# Side-chain changes in a minibinder against a mycobacterial MerR-type protein

The target is an HTH merR-type domain-containing protein from Mycobacterium.

Target sequence: MDKTDLFTVSELANRSGFAASAIRFYESQGLITASRTAGGQRRFERQMLRRLAFIRAARNVGLSLDEVAAALAKLPDGRTPTRADWTRLSKDWRARLDGQIAGLVALRDNLDSAGFVRWLRGDGEGMVVSMRSKARRWSGWVR

Starting binder, 65 residues: PSRAERALEIVESMLEQVEEELFEIEAADGDDDDADEQDNKFIYYMDLHSRLLVIRFPLKLEIAQ

All structures and binding effects described here are computed predictions that await experimental testing.

## The two binder helices

The first variant is Leu15Val + Arg51Asp. Binder Leu15, in helix 1, grazes target Arg94, and Arg51, in helix 2, grazes target Arg143. Predicted affinity is essentially unchanged, so the starting design remains the incumbent, the best so far. Asp51 gains a hydrogen bond to target Asn60 while binder Glu19 loses its salt bridge to target Arg94, perhaps an even trade.

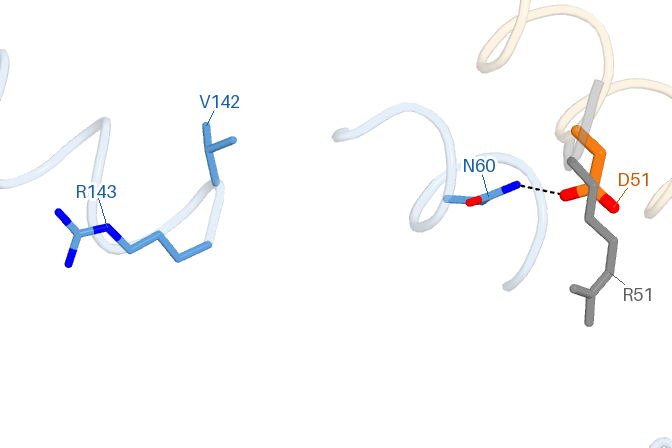
Arg51Asp near target Asn60, Val142 and Arg143, with the old side chain gray, the new one orange and target residues blue. Dashes in these pictures mark polar contacts in a single prediction; the discussion ignores those that don't recur across predictions.

Leu15Phe + Asp39Gln + Lys60Ala alters that marginal leucine, an aspartate paired with target Arg46 and Arg50, and a lysine resting on target Ile101. The variant ranks far lower, with no reliable binding pose. Removing a negative charge from between arginines is a plausible cause, though no change is isolated.

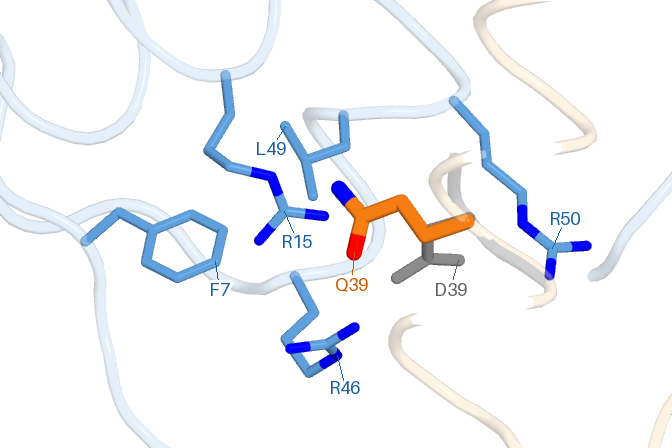
Asp39Gln, overlaid on the earlier pose, with target Arg46, Leu49 and Arg50.

Phe23Asn + Asp39Ser + Phe42Leu replaces the same aspartate, a ring lying against target Arg83, and another against target Arg50, Ala53, Thr80 and Trp86. Predicted affinity decreases sharply, and the complex cannot be modelled with confidence. Charge pairing and aromatic packing may both suffer.

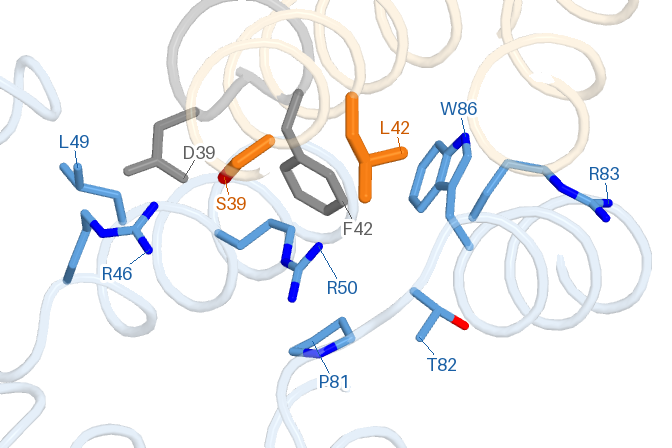
Phe42Leu and Asp39Ser near target Arg46, Arg50 and Trp86.

In Leu22Lys + Ile43Phe, the original leucine contacts target Trp86 and the isoleucine contacts target Leu49 and Ala53. This variant is predicted to bind worse, and its placement is uncertain. A charge beside the tryptophan or a bulky ring in the isoleucine's place could be responsible.

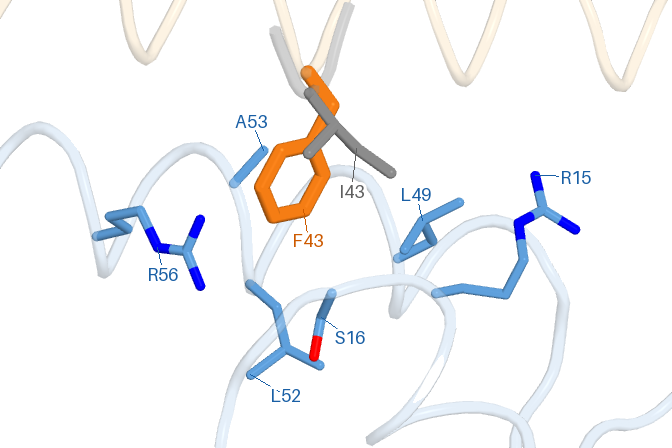
Ile43Phe among target Leu49, Ala53 and Arg56.

Phe23Asp + Ser50Ile changes the ring on target Arg83 and a serine that sits against target Ala57 and hydrogen-bonds to target Asn60. It ranks much lower, without a dependable pose. Isoleucine cannot make the serine's side-chain hydrogen bond and may crowd the site.

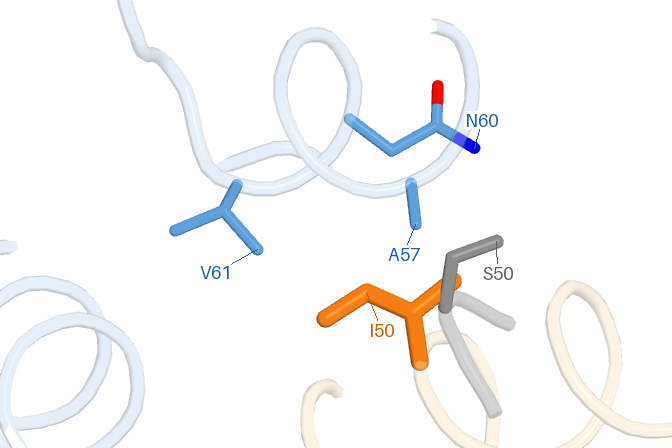
Ser50Ile beside target Ala57, Asn60 and Val61.

Phe23Asp + Glu62Gln pairs the same change opposite target Arg83 with one at a glutamate lacking steady target contact. Predicted affinity increases, and this variant becomes the incumbent. Asp23 forms a salt bridge with target Arg83, while Gln62 stays unengaged. The new ion pair probably helps, and the comparison implicates Ser50Ile in the preceding loss.

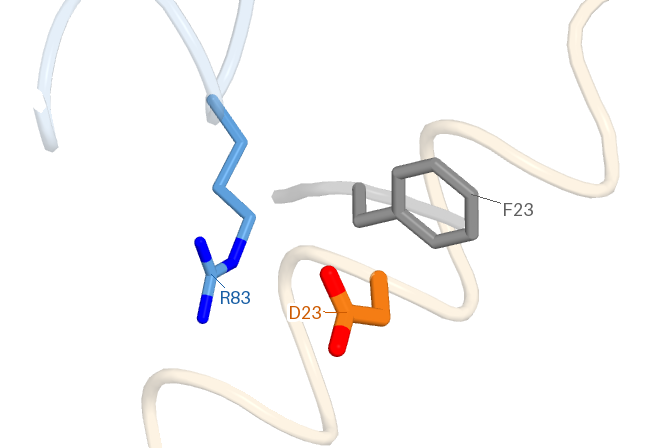
Phe23Asp facing target Arg83.

## The hydrophobic face of helix 2 and its surroundings

Glu19Tyr + Leu53Tyr replaces a glutamate that touches target Arg83 and pairs with Arg94, and a leucine nestled against target Val61, Trp93 and Arg94. The variant ranks lower. The binder shifts, with Tyr19 on target Arg94 and Tyr53 on target Leu97, suggesting that the ring fits the leucine's site poorly.

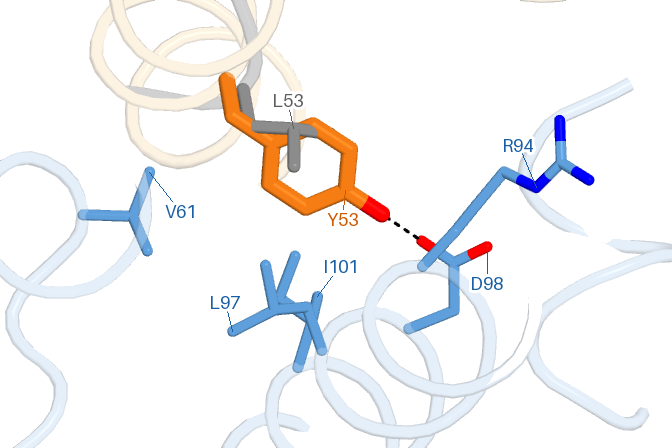
Leu53Tyr near target Val61, Arg94 and Leu97, with the old binder overlaid on the new pose.

Asp29Glu + Phe42Leu involves a loop aspartate paired with target Arg50 and the ring now contacting target Arg50 and Ala53. Binding is predicted to be far worse. Glu29 keeps the salt bridge, whereas Leu42 exchanges target Ala53 for Arg83. Loss of the broad aromatic surface is the likelier cause.

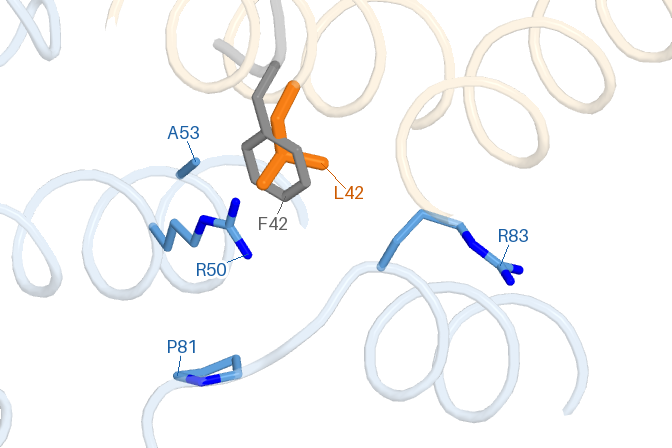
Phe42Leu among target Arg50, Ala53, Pro81 and Arg83.

Leu53Asn + Gln65Glu alters the leucine on target Val61, Trp93 and Arg94, and a terminal glutamine that brushes target Arg108. Predicted affinity decreases. Glu65 remains peripheral, while Asn53 trades the leucine's partners for target Leu97. Like tyrosine, asparagine seems a poor match for a site suited to a medium-sized aliphatic group.

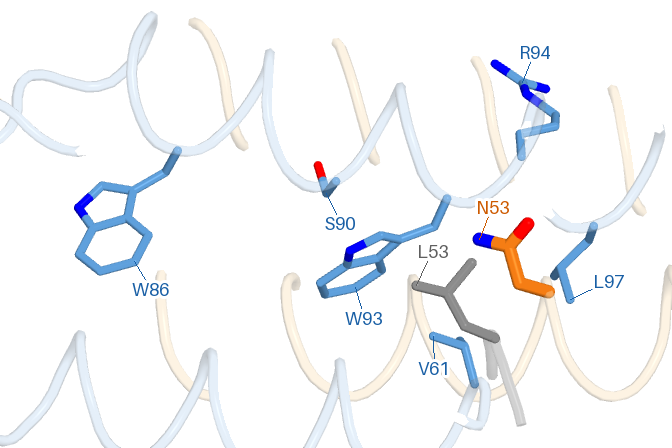
Leu53Asn near target Val61, Trp93, Arg94 and Leu97.

In Ile25Phe + Ile43Gly, the first isoleucine only skims target Arg50, and the second covers target Leu49 and Ala53. The result ranks far lower and has no trustworthy pose. Glycine removes the packing side chain and may also destabilize helix 2.

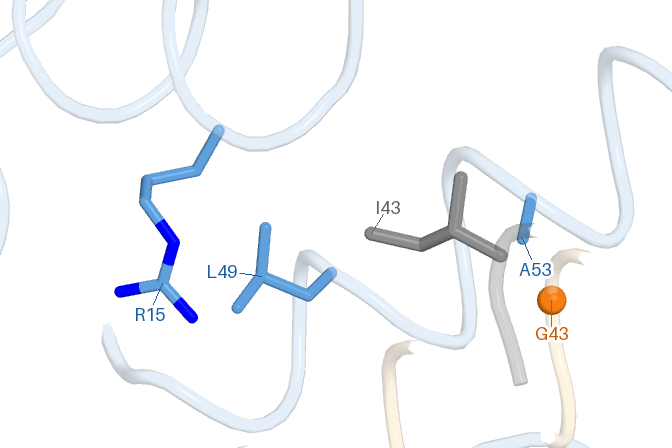
Ile43Gly opposite target Arg15, Leu49 and Ala53.

Ala35Pro + His49Tyr + Phe57Tyr spans helix 2: the alanine touches target Arg46, the histidine packs against and hydrogen-bonds to target Trp86, and the phenylalanine lies on target Leu97 and Ile101. The variant is predicted to bind better and takes over as incumbent. Pro35 and Tyr57 keep their partners, while Tyr49 reaches target Ser90 and Trp93. Aromatic packing may improve, and proline often suits the start of a helix, but the contributions cannot be separated.

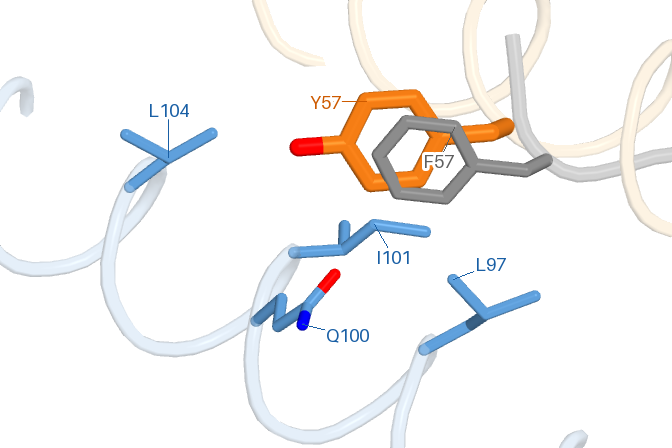
Phe57Tyr against target Leu97, Gln100, Ile101 and Leu104.

## Polar contacts and the rim

Glu26Phe + Lys41Ile + Ser50Ala replaces a glutamate touching target Ala84, a lysine without a steady partner, and the serine bonded to target Asn60. Predicted affinity decreases greatly. Phe26 spreads across target Pro81, Thr82, Arg83 and Trp86, Ile41 stays unengaged, and Ala50 loses the hydrogen bond. Binder Phe42 also leaves target Trp86, so the new ring may displace useful packing.

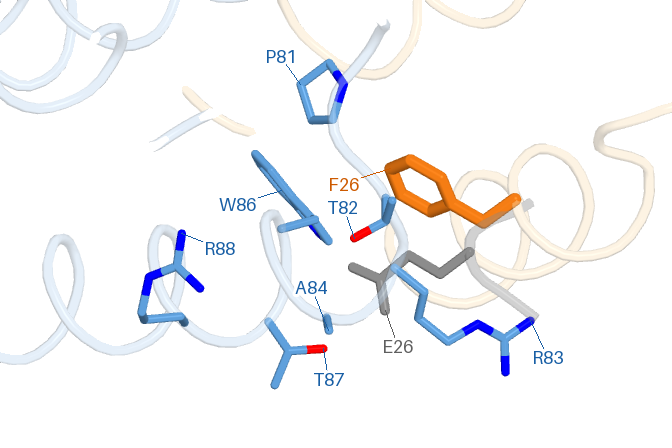
Glu26Phe near target Pro81, Thr82, Arg83 and Trp86.

Leu15Val + Arg56Lys changes the leucine grazing target Arg94 and an arginine that lies against it, despite their like charges, while pairing with target Asp98. It ranks lower. The pose moves, Val15 makes no steady contact, Lys56 scarcely reaches target Asp98, and binder Glu12 and Glu19 lose their bridges to target Arg94. Since Leu15Val appeared earlier in a neutral variant, the shorter reach of lysine is the stronger suspect.

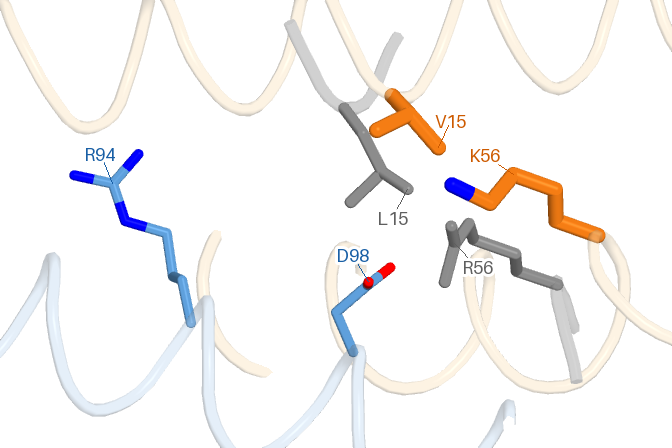
Arg56Lys and Leu15Val near target Arg94 and Asp98.

Glu19Tyr + Gln38Asp replaces the glutamate paired with target Arg94 and a glutamine resting on target Arg83. The variant ranks about level with the incumbent, which is retained. Tyr19 contacts target Thr87, and Asp38 adds a salt bridge to target Arg83, possibly offsetting the one lost. This also points toward Leu53Tyr in the earlier tyrosine pair.

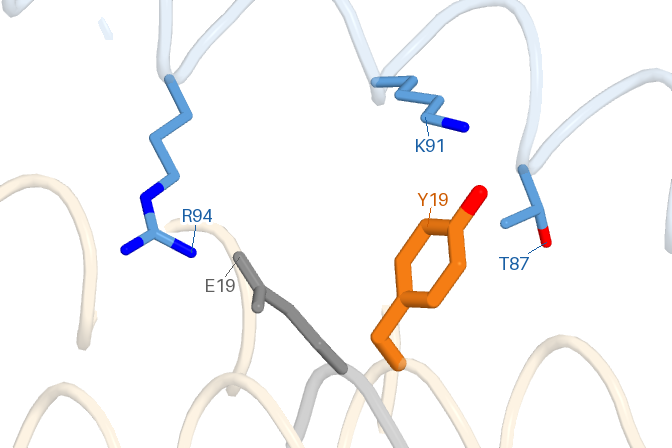
Glu19Tyr near target Thr87, Lys91 and Arg94.

## The middle and far end of helix 2

Met46Thr + Asp47Asn + Ser50Met alters a methionine on target Ala57, Ser90 and Trp93, an aspartate loosely touching target Arg56 and Asn60, and the serine beside target Ala57 and Asn60. It is predicted to bind much worse, and no convincing pose emerges. Shortening one central side chain while lengthening another probably spoils the fit.

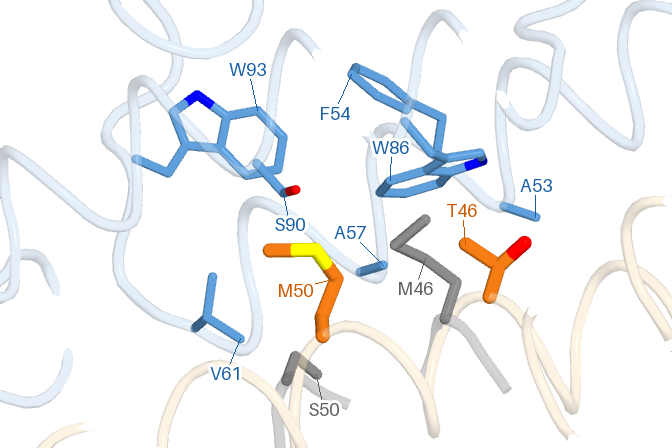
Ser50Met and Met46Thr near target Ala57, Val61, Trp86 and Trp93.

Ser50Met + Ala64Gln combines that serine change with one at an alanine whose backbone hydrogen-bonds to target Arg108. Predicted affinity decreases steeply. Met50 reaches target Ala57, Val61 and Trp86 in a shifted pose, but the bond to target Asn60 disappears and Gln64 has no steady partner. Together, the replacements of Ser50 suggest that both its small size and its hydroxyl matter.

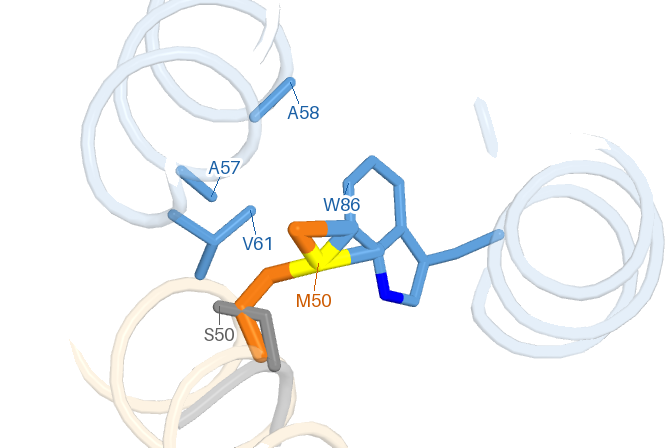
Ser50Met with target Ala57, Val61 and Trp86, the old binder overlaid on the new pose.

Leu15Val + Val54Ala trims two lightly engaged residues, the leucine near target Arg94 and a valine near target Asn60 and Val61. The variant ranks far lower. Val15 loses contact and Ala54 only brushes target Asn60, while the binder moves and gives up its bridges to target Arg94. Val54 may help seat the helix, though its faint contacts hardly explain so large a loss.

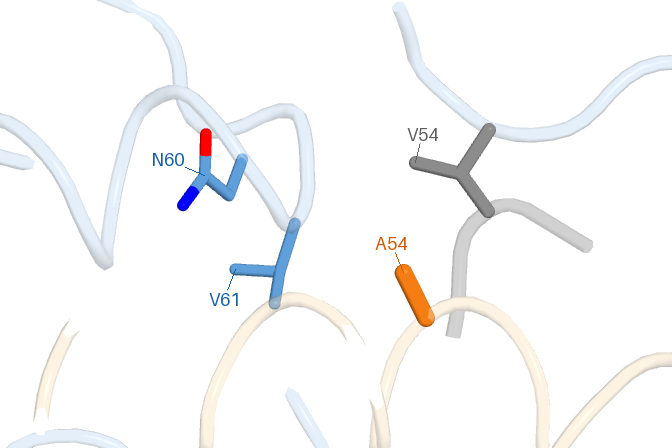
Val54Ala beside target Asn60 and Val61.

## Around the connecting loop

Gly30Asp + Pro58Asn changes a loop glycine and a helix 2 proline, neither in steady contact with the target. It ranks higher and becomes the incumbent. The new residues are equally unengaged, so contacts do not explain the gain. Removing proline may regularize the helix, and added negative charge may suit the arginine-rich target.

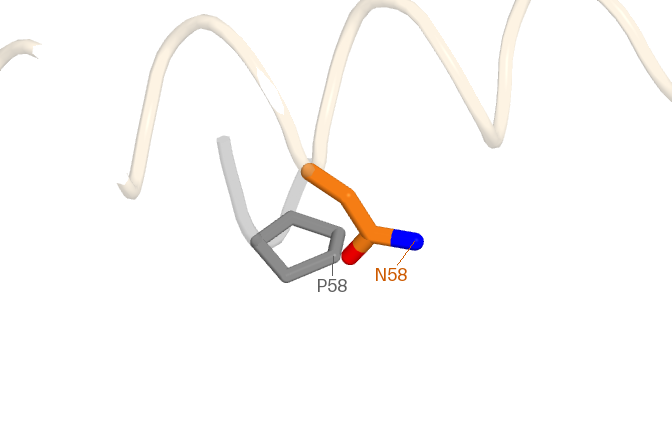
Pro58Asn, with no target residue close enough to draw.

Glu26Asp + Asp39Tyr alters a glutamate that lies on target Thr82 and Arg83, hydrogen-bonding to the latter's backbone, and the aspartate that touches target Leu49 and pairs with Arg46 and Arg50. Predicted affinity decreases markedly. In a shifted pose, the shorter Asp26 loses contact and Tyr39 merely packs against the arginines. Lost reach and lost charge pairing probably both contribute.

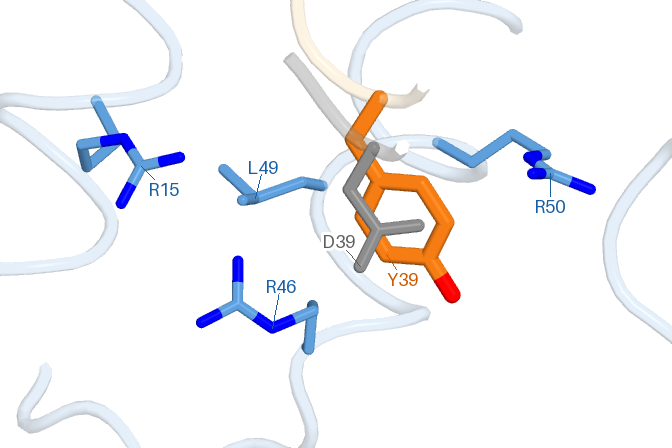
Asp39Tyr among target Arg15, Arg46, Leu49 and Arg50.

## What the predictions favor

The best design carries Phe23Asp + Gly30Asp + Ala35Pro + His49Tyr + Phe57Tyr + Pro58Asn + Glu62Gln. It ranks far higher than the starting binder, and its interface is modelled with confidence.

Final sequence: PSRAERALEIVESMLEQVEEELDEIEAADDDDDDPDEQDNKFIYYMDLYSRLLVIRYNLKLQIAQ

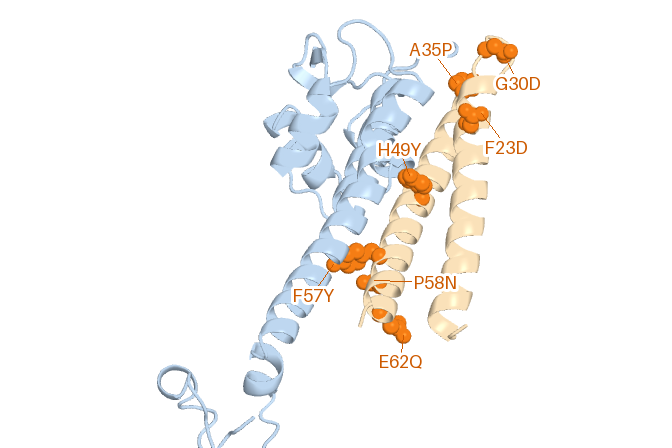
The final complex, with the target pale blue, the binder pale orange and side chains that differ from the start as orange spheres.

The predictions favor acidic side chains facing the target's arginines: binder Asp36 at Arg15 and Arg46, Asp39 at Arg46 and Arg50, Asp23 at Arg83, and Glu12 and Glu19 at Arg94. Of these, Glu19 appears replaceable. Long side chains seem preferred at binder Glu26, which reaches the backbone of target Arg83, and at binder Arg56, which reaches target Asp98.

Helix 2 carries the hydrophobic interface. The favored binder has aromatic Phe42 on target Arg50, Ala53 and Trp86, branched Ile43 on target Leu49 and Ala53, and long, flexible Met46 on target Ala57 and Trp93. Further along, Tyr49 and aliphatic Leu53 meet target Trp93, and Tyr57 covers target Leu97 and Ile101. Between them, binder position 50 appears to need a small hydrogen-bonding side chain for target Asn60.

Although most of the evidence comes from combined changes, the predictions argue against neutralizing binder Asp39, shrinking Phe42, Met46 or Val54, replacing Ser50 with a nonpolar residue, or substantially altering the size or polarity of Ile43 or Leu53. They favor preserving this close fit, complementing the charges around it, and keeping proline at the start of helix 2 rather than within it.